Designing a minibinder against a Spo0A domain

Target, the Sporulation initiation factor Spo0A C-terminal domain-containing protein from Clostridia: MNIVDRIYDALKTLGIRRTYKGYYYVADAVYLVMSDASMLLYISKDLYPKVARMHDTSINCVERNIRTIVSSCWQSEYVKNLELMAGIPLYRKPTSGEFIDILSSYLLVKRA

Starting binder, 74 residues: MTEKELARPALIPILANYIDAKIVAKENPKLSKKYLKKAISVYEKYKGEINPNSVTAEIMRSTVKKAKKLLKSL

Predicted structure:
């Protein structure tokens, strides 16, 4: 299964639907981090500005809508799947950067 | 279709092929090379249709640069 299908399957597994405004913001952030992991060190200065430019929107809009998705996942039955992707229990709601890191790291590992 | 609408259909295949190449690079260098050549080919096909100053074009160029570097190392 190619990475495009795997990204969309992962979002579905976390209960993230295309009707969320942040759906494509998260997807694009994951694509960018998977291509260049150094962007996780520069979320506010590099990653979010790029996603915002790709979608003709503000950095604040990107940040807010990704945060909404993280909160929705945290409060849902799908949080158990996020913990499985992380490989560790989550004792608090992850930051948006931690969420993107969990997802991108999970997807970079080859699956049998 | 607008330039913006065309840029995204080119960007995602470039990123996806580069990422797939990275994932298999150690275990299947032949397949990795195939993905890298595809990413470069997609870029060459669409680069003249994309605003070169757009963020999409920036990301494409950066990704292709990395793809060419990885291809040489394989």
């Amino acid at each position: 299964m190619n990475i495009v299908d795997r990204i969309y399957d992962a979002l579905k597994t976390l209960g993230i639907r295309r009707t969320y405004k942040g759906y494509y913001y998260v997807a694009d952030a994951v694509y960018l981090v998977m291509s260049d992991a150094s962007m996780l060190l520069y979320i506010s200065k590099d990653l979010y500005p790029k996603v915002a430019r790709m979608h003709d929107t503000s950095i604040n809009c990107v940040e807010r809508n990704i945060r909404t998705i993280v909160s929705s996942c945290w409060q849902s039955e799908y949080v158990k799947n996020l913990e499985l992707m992380a490989g560790i229990p989550l004792y608090r709601k992850p930051t948006s950067g931690e969420f993107i890191d969990i997802l991108s790291s999970y997807l970079l590992v080859k699956r049998a | 279709m607008t330039e913006k609408e065309l840029a995204r259909p080119a960007l995602i295949p470039i990123l996806a092929n580069y990422i797939d190449a990275k994932i298999v690079a150690k275990e299947n260098p032949k397949l990795s090379k195939k993905y890298l050549k595809k990413a470069i080919s997609v870029y060459e096909k669409y680069k003249g249709e994309i605003n070169p100053n757009s963020v999409t074009a920036e990301i494409m160029r950066s990704t292709v640069k990395k793809a060419k570097k990885l291809l040489k190392s394989l």

The site is mostly helical. Binder helix 1 runs past the target's D28, Y31, M34 and S35 toward I3 and L108, while binder helix 3 lies against the target's L32, D36, K50, R53 and M54.

All structures and effects on binding are computed from predicted complexes, not measured. Every mutation is in the binder, and each mutant is compared with the parent sequence, the best design up to that point.

1. What does I12->P do in helix 1? Result: Predicted affinity falls sharply. I12 rests against the target's Y31, whereas the mutant cannot be placed reliably on the target. Proline lacks the backbone NH that a helix needs, so it probably distorts this binding helix.

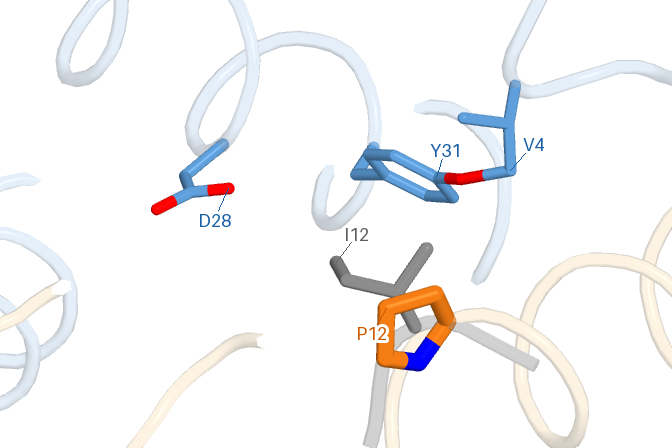
I12->P near the target's V4, D28 and Y31, with the old side chain gray, the new one orange and target residues blue. Dashes in these pictures mark polar contacts in a single prediction; the text goes by what most predictions agree on, which may be fewer bonds.

2. How does I12->L/I59->N, in helices 1 and 3, fare? Result: It ranks far worse, with no dependable binding position. In the parent sequence, I12 meets the target's Y31, and I59 sits among the target's L32, K50 and M54. Polar asparagine may suit that greasy patch poorly, but leucine's different branching could also matter.

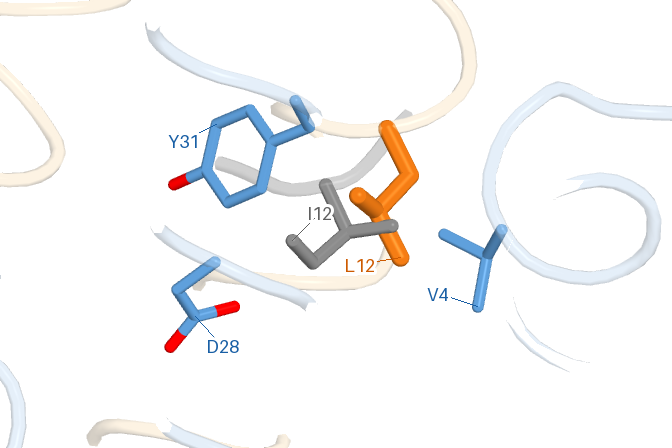
I12->L beside the target's V4, D28 and Y31.

3. What follows from K30->E/K37->R in helix 2? Result: Predicted affinity is essentially unchanged, and the parent sequence stays. Neither position holds a lasting contact with the target before or after, which probably explains why even a charge reversal is tolerated.

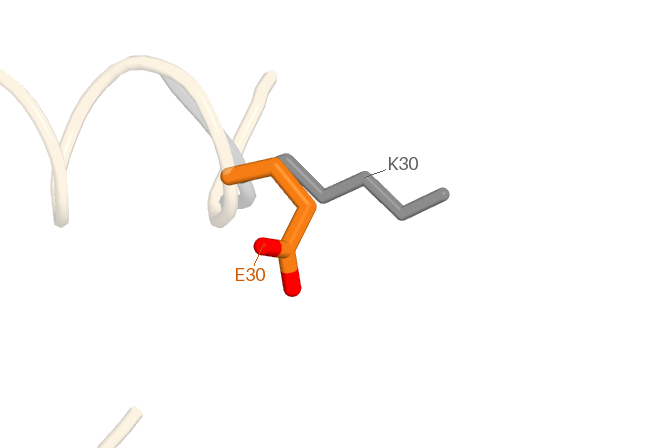
K30->E, with no target residue close enough to draw.

4. What is the effect of D20->Y/K66->H in helices 1 and 3? Result: The modelled interaction gets much weaker. Y20 keeps the contact with the target's I3 and adds a hydrogen bond to its backbone. H66 still touches the target's D36, but lysine's salt bridge is gone, and binder I59 leaves the target's K50. The lost charge pair is a plausible cause, though tyrosine's bulk may contribute.

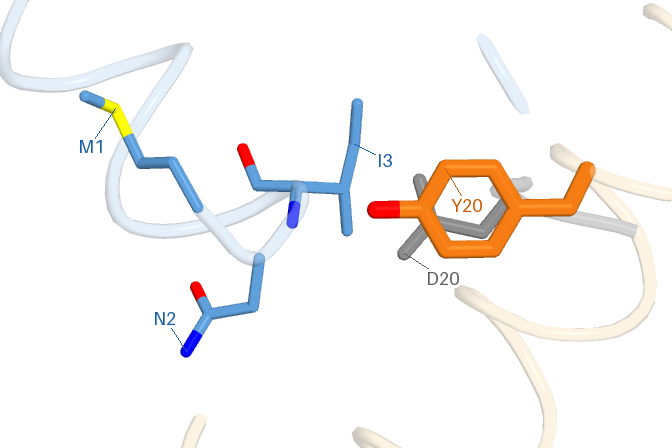
D20->Y beside the target's M1, N2 and I3.

5. How does Y18->T/D20->F in helix 1 compare? Result: It is predicted to bind far worse, and its placement becomes uncertain. Y18 originally leans on the target's S35, and D20 on the target's I3. Threonine is short and a poor helix former, while phenylalanine replaces a charge with a large nonpolar ring. Either could be responsible.

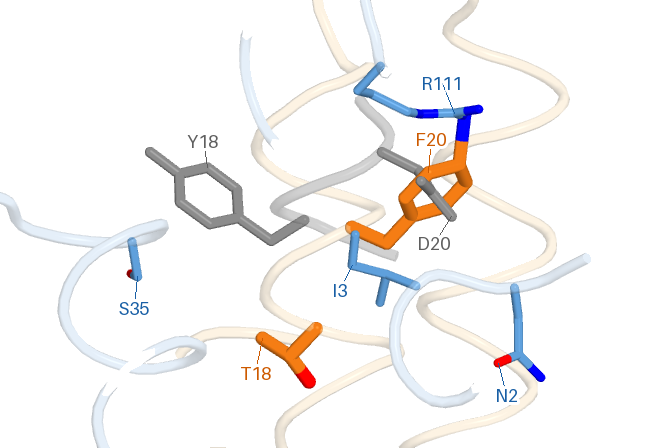
D20->F and Y18->T with the target's N2, I3, S35 and R111.

6. What happens with K22->L/E27->T in helix 1? Result: The pair is computed to be unfavorable. K22 donates a hydrogen bond to the backbone of the target's M34, a residue that leucine only grazes. T27 gives up glutamate's salt bridge to the target's K110. Losing these polar links probably outweighs a new hydrogen bond from binder K66 to the target's S35 backbone.

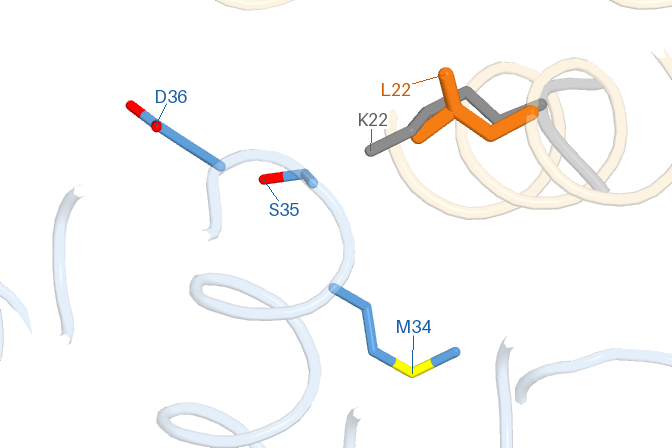
K22->L near the target's M34, S35 and D36.

7. What does D20->E do in helix 1? Result: Predicted affinity rises, and this mutant becomes the parent sequence. Both residues touch the target's I3, but glutamate also forms a hydrogen bond with its backbone. The extra methylene apparently lets the same negative charge reach a backbone NH near the start of a target helix.

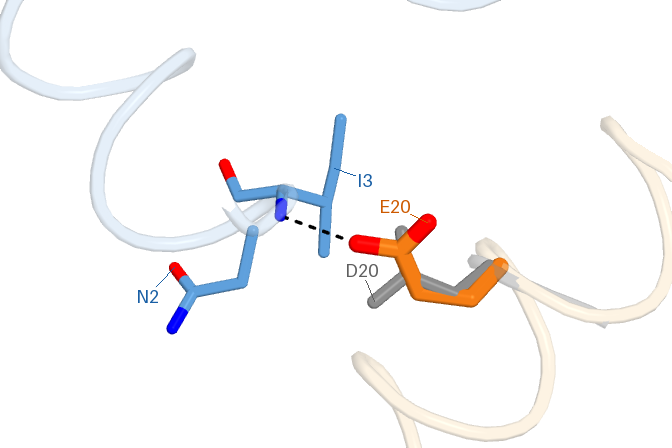
D20->E beside the target's N2 and I3.

8. How does E20->D/E49->Q, in helices 1 and 2, fare? Result: It ranks worse. Aspartate keeps touching the target's I3 but loses the backbone hydrogen bond, while position 49 makes no persistent target contact in either form. This mirrors mutant 7 and suggests that side-chain reach at position 20 matters.

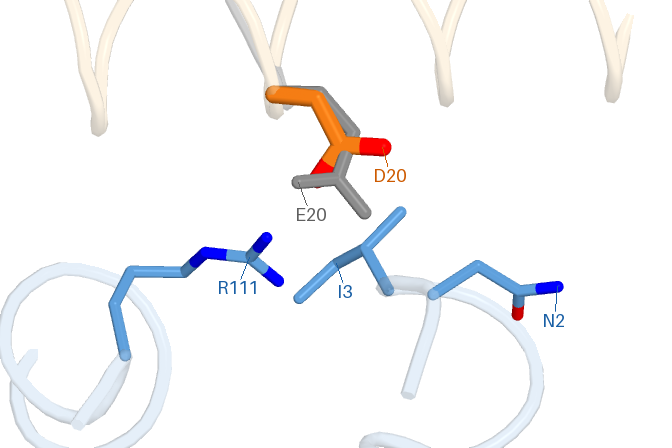
E20->D with the target's N2, I3 and R111.

9. What follows from L11->I/I19->M in helix 1? Result: Predicted affinity falls steeply, and the complex has no reliable arrangement. In the parent sequence, L11 just brushes the target's M54, whereas I19 nestles among the target's I3, Y31, M34 and S35. Flexible methionine may fill that space less well, although the new branching at position 11 cannot be excluded.

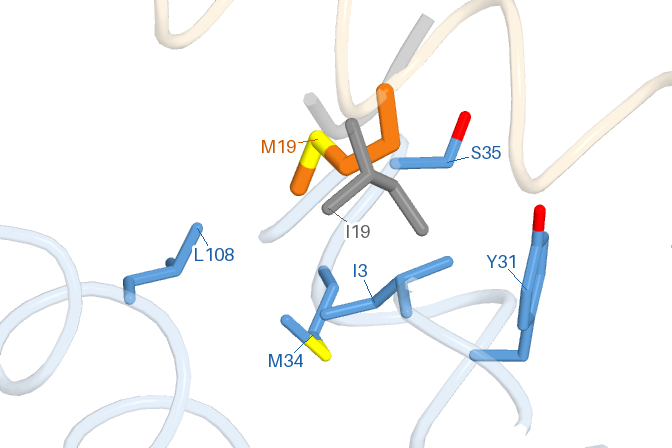
I19->M among the target's I3, Y31, M34, S35 and L108.

10. What is the effect of R8->H in helix 1? Result: The modelled interaction gets weaker. Arginine forms a salt bridge with the target's D28, but the shorter, mostly neutral histidine finds no lasting partner in this mutant. That loss likely explains the drop. Binder E27 also slips away from the target's K110.

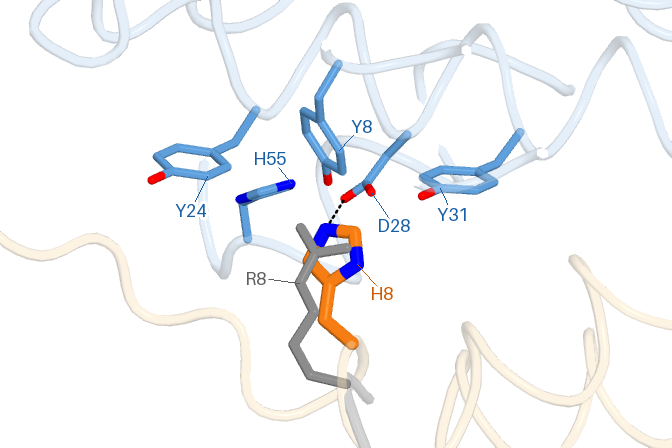
R8->H with the target's Y8, Y24, D28, Y31 and H55.

11. How does A10->V/T56->F, in helices 1 and 3, compare? Result: It is predicted to bind better, and both mutations are carried forward. Neither original residue steadily touches the target, nor does V10, but F56 lays its ring against the target's M54. Aromatic rings pair well with methionine, making F56 the likelier contributor, though it is not tested alone. Nearby, the target's Y31 gains contact with binder L15 and loses it with I19.

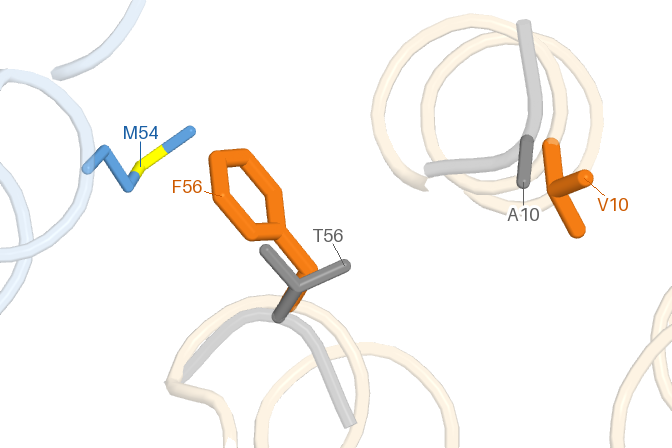
T56->F and A10->V with the target's M54.

12. What happens with L15->N/F56->M in helices 1 and 3? Result: The pair is computed to be strongly unfavorable, leaving no trustworthy model of the complex. L15 covers the target's Y31 in the parent sequence, and F56 covers the target's M54. Putting a polar amide against Y31 and removing the ring from M54 could each undermine the nonpolar interface.

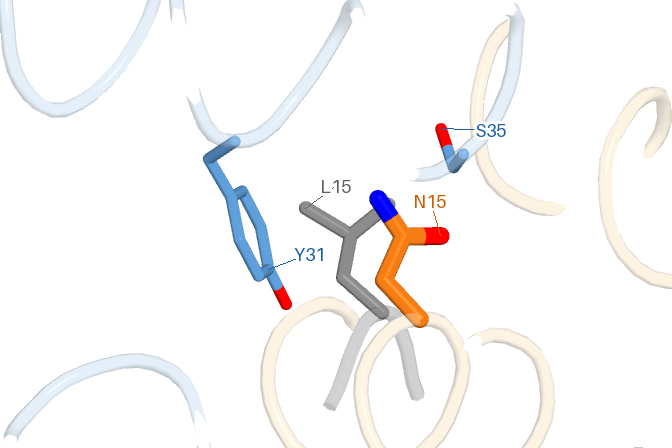
L15->N beside the target's Y31 and S35.

13. What does E49->D/V55->A do in helices 2 and 3? Result: Predicted affinity falls. Position 49 stays clear of the target. Valine touches the target's K50, R53 and M54, but alanine reaches only R53, and binder E20 loses its hold on the target's I3. New contacts elsewhere with the target's Y31 and R53 seem not to compensate for these losses.

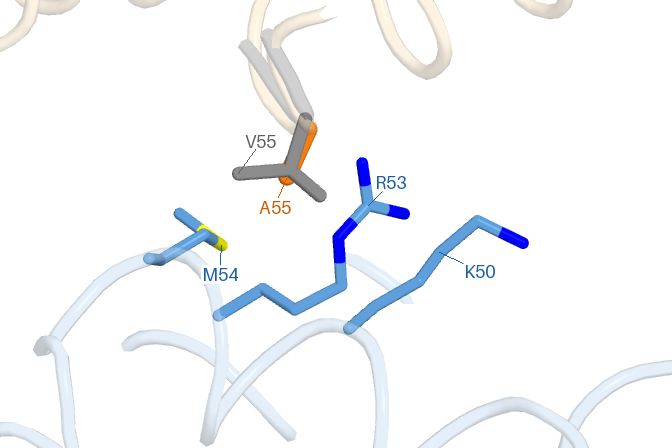
V55->A near the target's K50, R53 and M54.

14. How does R8->H/Y18->Q in helix 1 fare? Result: The modelled interaction gets stronger, and this mutant becomes the parent sequence. H8 replaces the salt bridge to the target's D28 with a hydrogen bond. Where tyrosine only rests on the target's S35, glutamine also forms hydrogen bonds with its side chain and backbone. Binder K4 gains a hydrogen bond to the target's H55, and I19 regains the target's Y31. Since R8->H alone is unfavorable in mutant 10, Q18 may drive the gain, but the parent sequence has also changed since then.

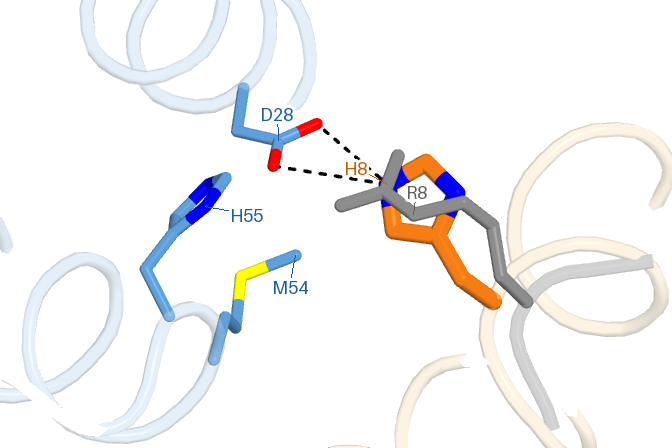
R8->H with the target's D28, M54 and H55.

15. What follows from L11->M/I12->T in helix 1? Result: It is predicted to bind worse. M11, like leucine, only skims the target's M54. T12 keeps the contact with the target's Y31 and adds a hydrogen bond through its own backbone. However, binder K4, H8 and E20 lose their hydrogen bonds to the target's H55, D28 and I3, suggesting that helix 1 sits less well.

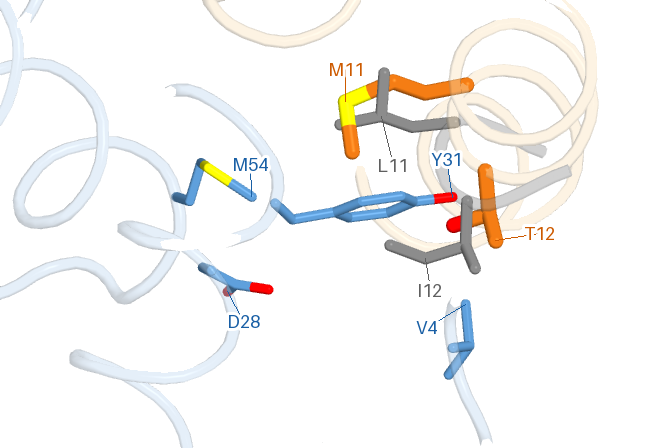
I12->T and L11->M with the target's V4, D28, Y31 and M54.

16. What is the effect of I23->A/V24->A in helix 1? Result: It ranks worse. I23 touches the target's L108 and R111, and alanine keeps only R111. Position 24 has no steady target contact either way. Binder I19 loses the target's I3 and Y31, and E20 trades its hydrogen bond to I3 for a salt bridge with the target's R6. The smaller side chains probably loosen the fit at this end.

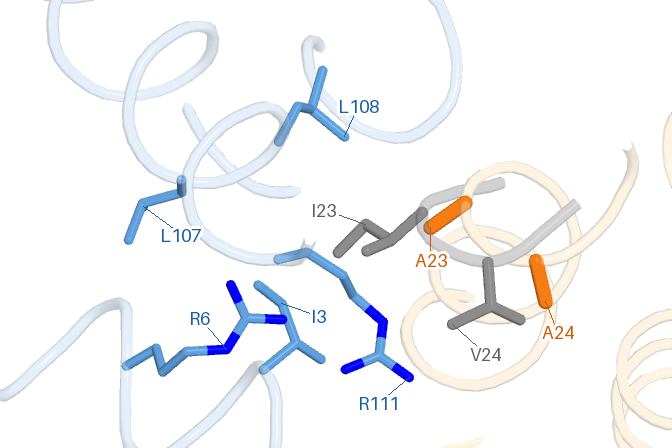
I23->A and V24->A with the target's I3, R6, L107, L108 and R111.

The best design overall is mutant 14, which carries R8->H/A10->V/Y18->Q/D20->E/T56->F. It is predicted to bind far better than the starting binder, and its interface is modelled with confidence.

Final binder: MTEKELAHPVLIPILANQIEAKIVAKENPKLSKKYLKKAISVYEKYKGEINPNSVFAEIMRSTVKKAKKLLKSL

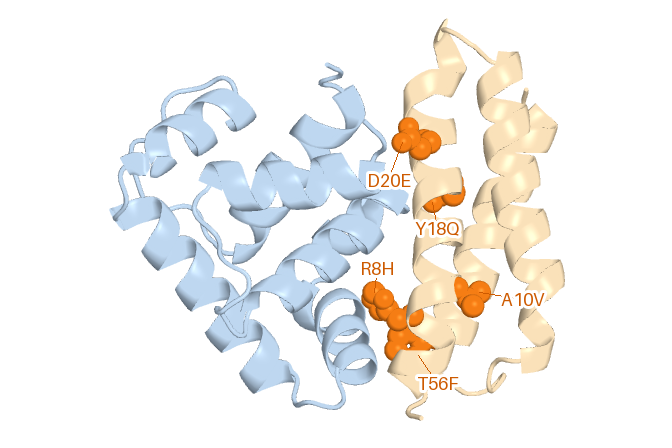
The whole final complex, with the target pale blue, the binder pale orange and side chains that differ from the start as orange spheres.

What does this target want from a binder? The predictions favor two helices with well-fitted nonpolar side chains. On binder helix 1, I12 and L15 cover the target's Y31, I19 fits among its I3, Y31, M34 and S35, and I23 meets its L108. On binder helix 3, V55, F56 and I59 gather around the target's M54.

Around these, the predictions favor polar side chains with enough reach. Binder E20 bonds to the target's I3 backbone, the only gain traced to a single mutation, and pairs with the target's R111 in the final model. Binder Q18 and K22 provide hydrogen bonds around the target's M34 and S35, and binder E58 and K66 pair with the target's R53 and D36. Position 8 should engage the target's D28, which histidine manages only in some settings.

The predictions argue against proline at binder position 12 and, less certainly because the mutations come in pairs, against polar residues at 12, 15 or 59, methionine at 19, alanine at 23 or 55, aromatic rings at 20, and removing the lysines at 22 or 66.